User: The target is bacterial small ribosomal subunit protein uS17: MPKRILQGVVVSDKQNKTVVVKVERRFTHPLFQKTVRRTKNYHAHDENGAFKVGDSVTIEETAPISKLKRWRVVEATAEA

The starting antibody Fv, numbered sequentially along each chain, is: VH: EVQLVESGGGLVQPGGSLRLSCAASGFDFDFNAMTWVRQAPGKGLEWVSVIYALGQIYYADSVKGRFTISRHNSKNTLFLQMNSLRAEDTAVYYCARKGARGYLDVWGQGTTVTVSS VL: DIQMTQSPSSLSASVGDRVTITCRASQSVKYGLNWYQQKPGKAPKLLIFAASKLHTGAPSRFSGSGSGTDFTLTISSLQPEDFATYYCQQDDPHHTMTFGQGTKLEIK

Co-folded model of the target and the binder:
């Protein structure tokens, strides 16, 4: 099964080896035909403490690292 | 294609002001941190400023209080307002996209600022 | 601030040579060390990020290694298009960024 990947911005790095990543998704409301934005925060594992608040990161779904943490930060590189 | 294009450079007298612009295309600008880096003639690269997606802003000590970074997300444009310019501010100014871990993966062509009497 | 010192400041080498450039940080680098190539009159290009990861589109003859305070860029077999100035760069946890002073590589 392909792992799910999300992109977001780190909003907290205060926990040991864990960052909170804010992920925004957008969709068009079927009735009002306007853009609706929804955000959700994900707790992602940052093994080396390499990421800080403000970083734009990619997170990858993992086997549970703990009961509440099912994501890890992966390195994002822009394709040319 | 992913692209950054700087503009607004020129010749200015000491104490003067310039506003640099950087037009971004081909990526989600408001999702990304953006940076200014400068290079004096014949010298190395010097970081100037960064603005993060969430609006946090930081400056090199050499420009604090004189330069202001800003962004207009709906127009995909990064700005650098430069006031109280000095001869040592003479450089090519690059805008660049900042990735996680601090690498700069997309660069503009640069715009030249010359501060001279 | 973390100061980055590159060695050597310049060097000359022949096509086919193995070239090594070093970068030393004044403090341990937490967020990884990046390498850039800059040709005259052009913007820098990212070669290596996170100390050892090759950026998409960079030639495989470039490699990076190191951790903590000591980092190395290696060109396994120098090509004529590799003459350039090379910079190391780090992103400080306190949101400042610094570059090494550069290493100018000249082809004999």
């Amino acid at each position: 099964m392909p792992k799910r990947i999300l992109q977001g911005v780190v909003v907290s790095d205060k926990q040991n080896k864990t960052v909170v990543v804010k992920v925004e998704r957008r969709f068009t409301h079927p009735l009002f035909q306007k853009t609706v934005r929804r955000t959700k925060n994900y707790h992602a594992h940052d093994e080396n403490g390499a990421f800080k608040v403000g970083d734009s990161v990619t997170i990858e779904e993992t086997a549970p690292i703990s009961k509440l943490k099912r994501w890890r930060v992966v390195e994002a590189t822009a394709e040319a | 294609e992913v692209q950054l294009v700087e503009s607004g450079g020129g010749l200015v007298q000491p104490g003067g002001s310039l506003r640099l612009s950087c037009a971004a295309s081909g990526f989600d600008f408001d999702f990304n941190a953006m940076t200014w880096v400068r290079q004096a003639p014949g010298k190395g690269l010097e970081w100037v400023s960064v603005i993060y997606a969430l609006g946090q802003i930081y400056y090199a000590d050499s420009v604090k209080g004189r330069f202001t970074i800003s962004r207009h997300n709906s127009k995909n444009t990064l700005f650098l307002q430069m006031n109280s310019l000095r001869a040592e501010d003479t450089a090519v100014y690059y805008c660049a996209r900042k990735g996680a871990r601090g690498y700069l993966d997309v660069w503009g062509q640069g715009t030249t600022v010359t501060v001279s009497s | 601030d973390i100061q980055m010192t590159q060695s050597p400041s310049s060097l000359s080498a022949s096509v086919g040579d193995r070239v090594t450039i070093t970068c030393r940080a004044s403090q341990s680098v937490k967020y990884g060390l990046n390498w850039y190539q800059q040709k005259p009159g052009k913007a820098p290009k990212l070669l290596i990020f996170a100390a050892s990861k090759l950026h998409t589109g960079a030639p495989s003859r470039f490699s990076g290694s190191g951790s903590g305070t000591d980092f190395t860029l290696t060109i396994s077999s120098l090509q004529p298009e590799d003459f350039a100035t090379y910079y190391c760069q780090q992103d400080d946890p306190h949101h400042t960024m610094t570059f090494g002073q550069g290493t100018k590589l000249e082809i004999k």

All structures and binding outcomes here are computed predictions, not measurements.

Is heavy-chain F31T + light-chain Y31W likely to harm binding? The phenylalanine lies against target Q7, G8, V9 and S56, with a backbone hydrogen bond to S56; the tyrosine contacts target A50 and K52.

Expert: Yes, it is predicted to be harmful. No reliable pose emerges, so neither replacement can be singled out.

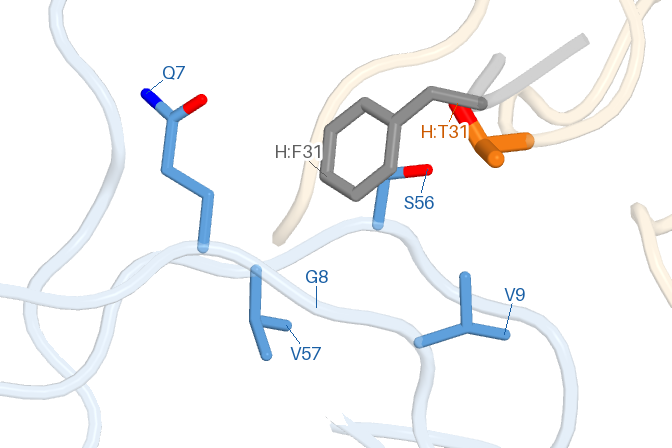
Heavy-chain F31T beside target Q7, V9 and S56, with the old side chain gray, the new orange and target residues blue. Here and below, any dashes link polar atoms that lie close in one sampled model; the text follows the consensus of the predictions, so the two can differ.

User: Weaker or stronger: heavy-chain Y52A + light-chain Y31S + light-chain P93S? The old residues respectively meet target G54, cover A50 and K52, and graze K52.

Expert: Predicted weaker, with uncertain placement. Removing both aromatic rings may sacrifice packing.

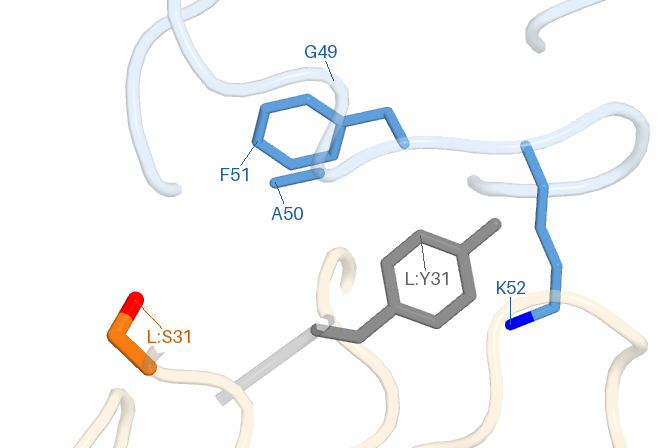
Light-chain Y31S near target A50 and K52, overlaid on the earlier pose.

User: True or false: heavy-chain D30Y + L54K would cost some binding. The aspartate forms a salt bridge with target R26; the leucine rests on target V9 and V11.

Expert: True, predicted binding falls. The pose is unresolved, but losing a charge pair and putting lysine against hydrophobic valines are plausible costs.

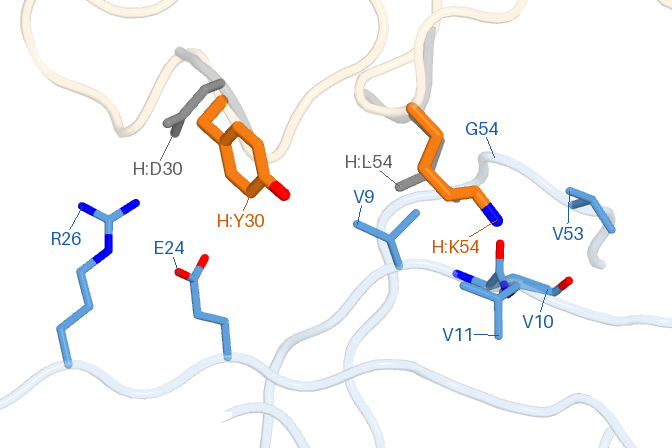
Heavy-chain D30Y + L54K near target R26, V9 and V11, overlaid on the earlier pose.

User: Does heavy-chain F31L + heavy-chain A33L + light-chain K53R impair binding? The phenylalanine covers target Q7 to V9 and S56, the alanine grazes S56, and the lysine pairs with target E75.

Expert: Yes, modelled binding is impaired. Hydrophobicity and charge are conserved, so shape may matter, though no dependable pose shows how.

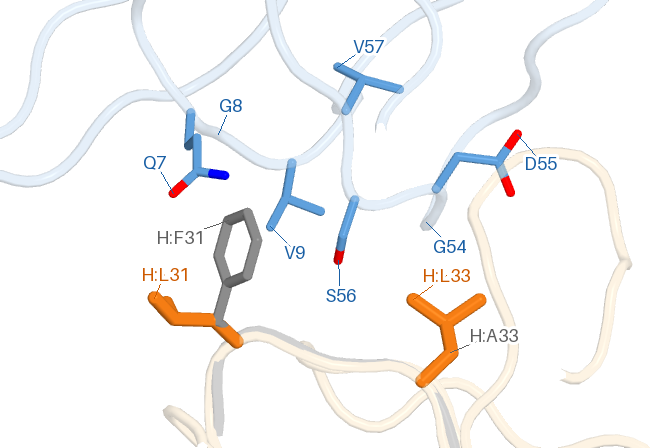
Heavy-chain F31L + A33L near target V9 and S56, overlaid on the earlier pose.

User: Claim: heavy-chain R101K + light-chain K30R + light-chain Y31L roughly matches the running best. The original arginine contacts target F51 and pairs with E75, the lysine brushes target G49, and the tyrosine covers target A50 and K52. True or false?

Expert: False; this design is predicted to bind worse, without a clear pose. Losing the light-chain ring may contribute.

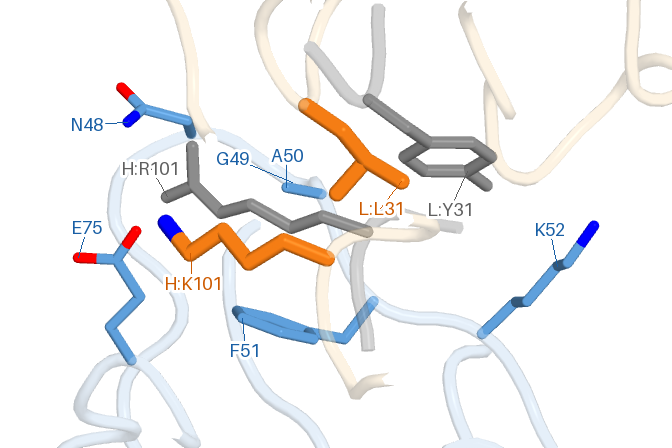
Heavy-chain R101K + light-chain Y31L beside target F51, K52 and E75.

User: Would heavy-chain Y52R + heavy-chain Y103R + light-chain Y31H leave binding unaffected? These tyrosines respectively meet target G54, skim A76 and T77, and cover A50 and K52.

Expert: No, binding is expected to drop. Placement is uncertain, although lost aromatic packing is again a possible cause.

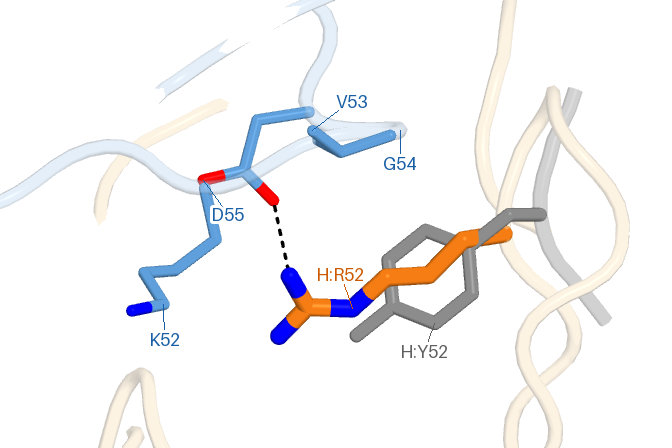
Heavy-chain Y52R near target V53, G54 and D55.

User: Is heavy-chain R101G + Y103F likely to be harmful? The arginine engages target F51 and E75, while the tyrosine skims target A76 and T77.

Expert: No, it is predicted neutral, and the start remains the running best. The glycine only brushes target A50, F51 and D55, but the phenylalanine meets target A78, and heavy-chain K98 pairs with target D55. These gains may offset the lost salt bridge.

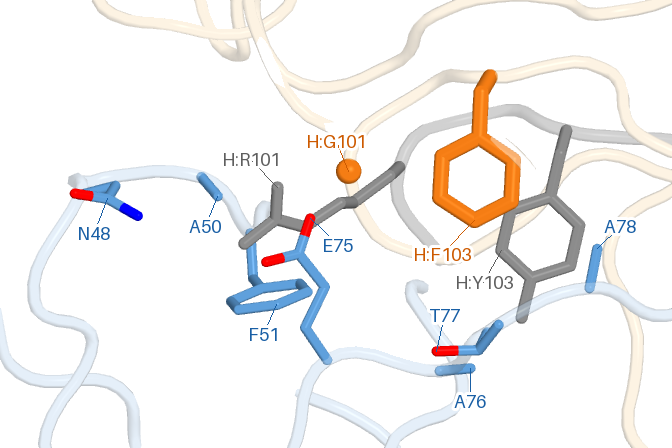
Heavy-chain R101G + Y103F near target F51, E75 and A78.

User: Weaker or stronger: heavy-chain R101S + Y103H, replacing those same contacts with target F51 and E75 to T77?

Expert: Weaker in the prediction, with no settled pose. The contacts do not explain why this pair fares worse than glycine and phenylalanine.

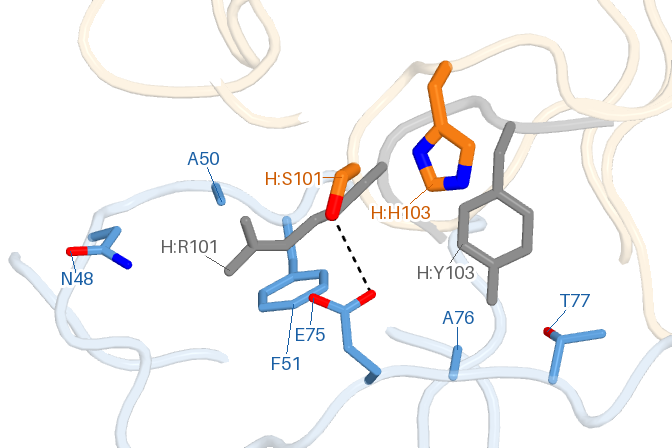
Heavy-chain R101S + Y103H near target F51, E75 and T77.

User: True or false: heavy-chain Y103K + D105F would cost some binding. The tyrosine skims target A76 and T77, and the aspartate just reaches target A78.

Expert: False; it gains predicted binding and becomes the running best. Both new side chains contact target E79, the lysine forming a salt bridge. Heavy-chain K98 pairs with target D55, and heavy-chain R101 shifts from target F51 to A50. Adding a positive charge while removing a negative one plausibly suits the target's acidic tail.

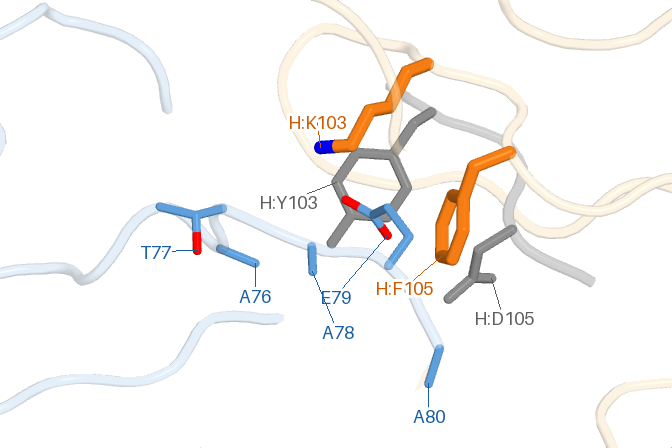
Heavy-chain Y103K + D105F beside target A78, E79 and A80.

User: Claim: heavy-chain K103R + F105D, replacing both partners of target E79, binds about as well as the running best. True or false?

Expert: True as computed, so the running best stands. The arginine only grazes target A76 and T77, and the aspartate makes no stable contact. Why losing the E79 contacts costs so little is unexplained, which cautions against crediting that salt bridge alone.

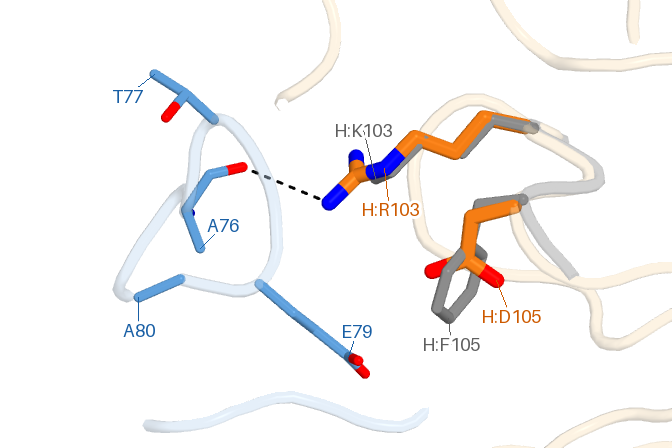
Heavy-chain K103R + F105D near target A76, T77 and E79.

User: Would heavy-chain N32F + light-chain H55A leave binding unaffected? The asparagine lightly touches target S56, and the histidine brushes target E79.

Expert: No, predicted binding rises, and both replacements carry forward. The phenylalanine settles against target S56 and E79, while the alanine has no lasting contact. Heavy-chain R97 pairs with target E79, and heavy-chain A100 meets target D55. The ring may fill spare space, though its effect is not isolated.

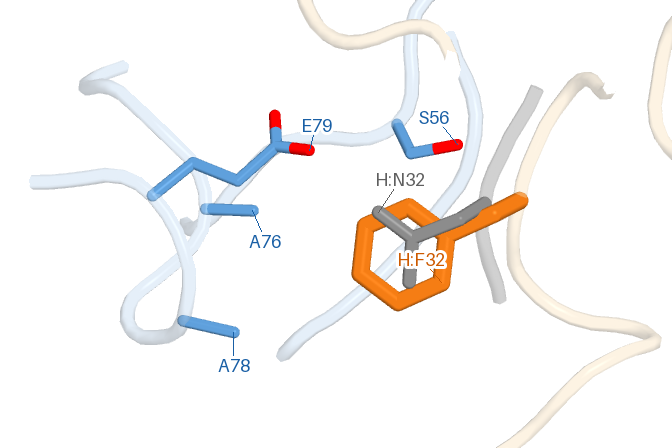
Heavy-chain N32F beside target S56 and E79.

User: Is heavy-chain Y52T + Q56W + A100K likely to be harmful? The old residues respectively meet target G54, graze V53, and sit against F51 and D55.

Expert: Yes, a large loss is predicted, with no trustworthy pose. Lysine or tryptophan may crowd a site that accommodates a smaller residue.

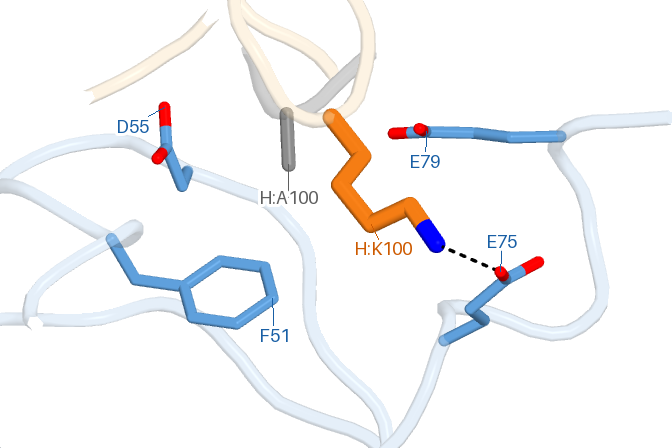
Heavy-chain A100K near target F51 and D55.

User: Weaker or stronger: heavy-chain F31I + F32R + A53G? The first phenylalanine now covers target Q7, G8, S56 and A76, the second meets target S56 and E79, and the alanine brushes target V9.

Expert: Predicted far weaker. The new contacts are uncertain, but removing neighbouring rings could strip the packing around target S56.

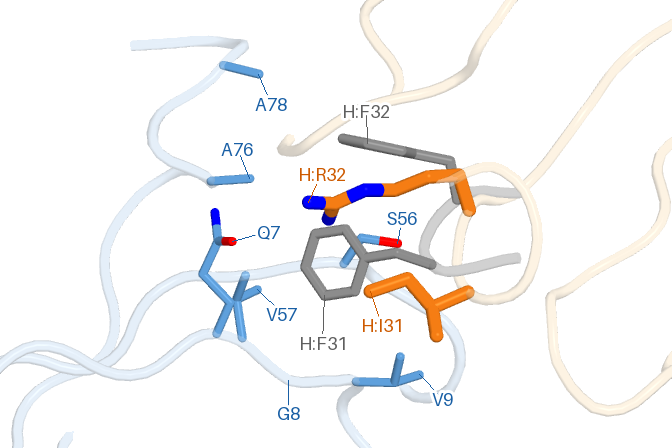
Heavy-chain F31I + F32R near target Q7, S56 and A76, overlaid on the earlier pose.

User: True or false: heavy-chain A53F + K103R would cost some binding. The alanine brushes target V9, and the lysine now bridges target E75 and E79.

Expert: True, much of the predicted binding is lost, and the pose is unresolved. Arginine is tolerated in heavy-chain K103R + F105D, so crowding by the new phenylalanine seems the likelier cause.

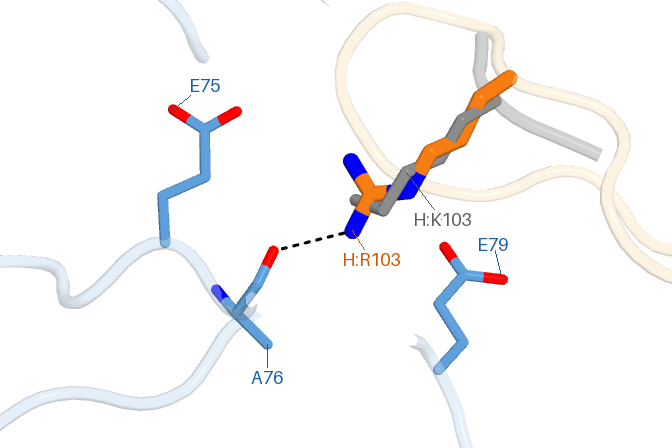
Heavy-chain K103R beside target E75 and E79.

User: Does heavy-chain K103Y + heavy-chain F105D + light-chain P93E impair binding? The lysine bridges target E75 and E79, the phenylalanine now grazes target A78, and the proline skims target K52.

Expert: Yes, computed binding is impaired. The tyrosine meets target A78, the aspartate lies against target E79, and the glutamate finds no steady partner. Heavy-chain F32 and R97 both lose target E79. A poorer charge match with the tail may outweigh the packing gained on target F51 and E75.

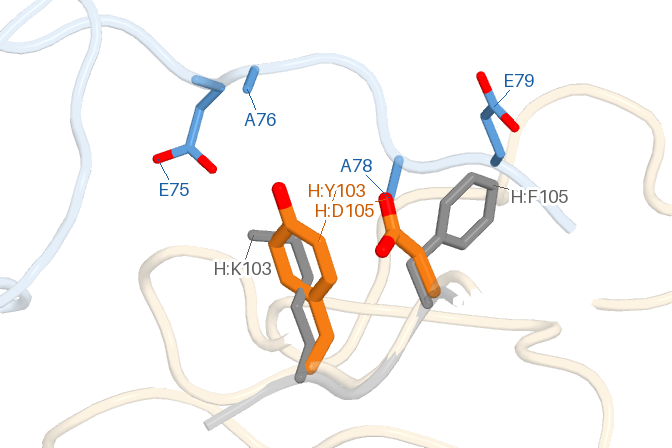
Heavy-chain K103Y + F105D near target E75, A78 and E79.

User: Claim: heavy-chain F31R + heavy-chain Y52N + light-chain H95N roughly matches the running best. The phenylalanine covers target Q7, G8, S56 and A76, the tyrosine target G54, and the histidine target K52. True or false?

Expert: False; this design is predicted to bind better and becomes the running best. The arginine lies along target Q7 to V9 and hydrogen-bonds to S56. Heavy-chain N52 still meets target G54, and light-chain N95 hydrogen-bonds to target K52.

Heavy-chain A53 gains target V9, and heavy-chain L54 gains target V11 and G54, although some contacts with target E79 and D55 disappear. The compact heavy-chain asparagine may let its loop sit closer, but the gain belongs to the combination.

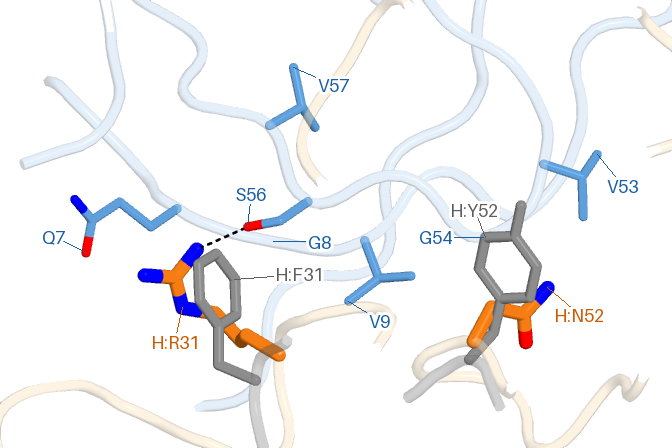
Heavy-chain F31R + Y52N beside target V9, G54 and S56.

User: Would light-chain F49M + D91E leave binding unaffected? The framework phenylalanine rests on target T77, and the aspartate pairs with target K52.

Expert: Yes, predicted binding is essentially unaffected, so neither replacement is kept. Both interactions survive, probably because the chemistry is similar. The longer glutamate nears target D55, a repulsion perhaps balanced by heavy-chain K98 pairing with that aspartate.

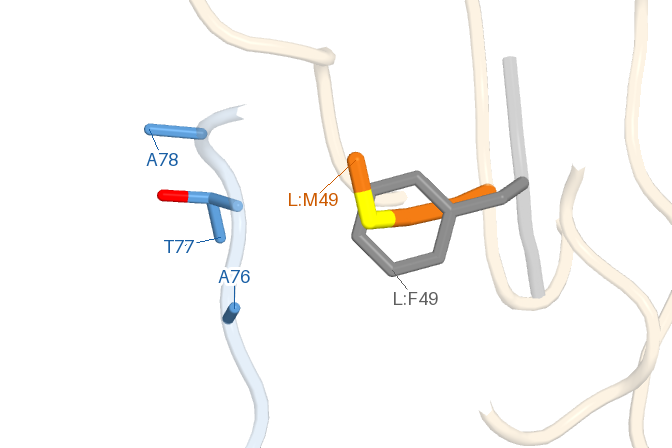
Light-chain F49M beside target T77 and A78.

User: Is heavy-chain R31F + F105Y likely to be harmful? The arginine contacts target Q7 to V9 and S56, and the phenylalanine now covers target E79 and A80.

Expert: No, it is expected to be neutral, leaving the running best unchanged. The restored phenylalanine covers target Q7, G8, S56 and A76, with a backbone hydrogen bond to S56, and the tyrosine keeps target E79. This suggests that the earlier gain does not require heavy-chain R31.

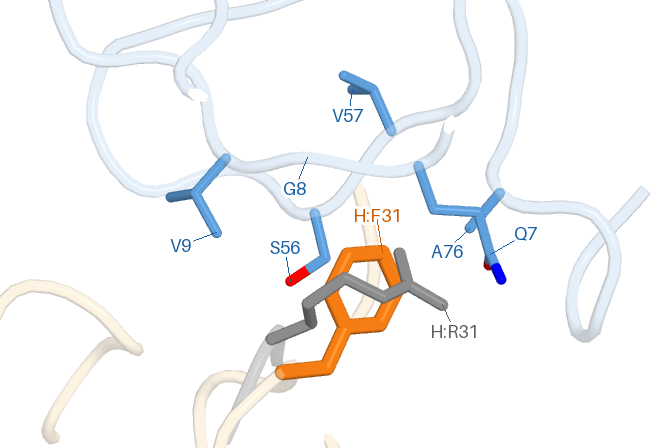
Heavy-chain R31F beside target Q7, S56 and A76.

User: Which design is best overall?

Expert: It carries heavy-chain F31R + N32F + Y52N + Y103K + D105F and light-chain H55A + H95N. It has a confidently modelled interface and is predicted to bind far better than the start: VH: EVQLVESGGGLVQPGGSLRLSCAASGFDFDRFAMTWVRQAPGKGLEWVSVINALGQIYYADSVKGRFTISRHNSKNTLFLQMNSLRAEDTAVYYCARKGARGKLFVWGQGTTVTVSS VL: DIQMTQSPSSLSASVGDRVTITCRASQSVKYGLNWYQQKPGKAPKLLIFAASKLATGAPSRFSGSGSGTDFTLTISSLQPEDFATYYCQQDDPHNTMTFGQGTKLEIK

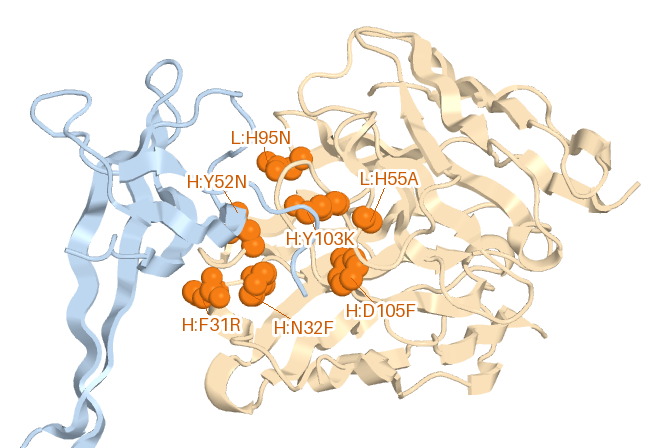
The final complex, with the target pale blue, the binder pale orange and changed side chains as orange spheres.

User: What does this target want from a binder?

Expert: Along the target's strands, the predictions favor arginine or phenylalanine at heavy-chain 31, with phenylalanine at heavy-chain 32 against target S56. Compact heavy-chain N52 and A53 and hydrophobic heavy-chain L54 cover target G54, V9 and V11.

Around target K52, they favor the light-chain Y31 ring, an acid at light-chain 91, and hydrogen bonds from light-chain N95 and the light-chain D92 backbone. Small heavy-chain A100 fits against target F51.

For the acidic tail, they favor positive residues near target E75 and E79, namely light-chain K53 and heavy-chain R101 and K103, although individual salt bridges can be dispensable. An aromatic at heavy-chain 105 and phenylalanine or methionine at light-chain 49 add packing.

They argue against bulk at heavy-chain 53 or 100, lysine at heavy-chain 54, shorter branched residues at heavy-chain 31, and replacing light-chain Y31. Each preference is inferred from replacements made in combination.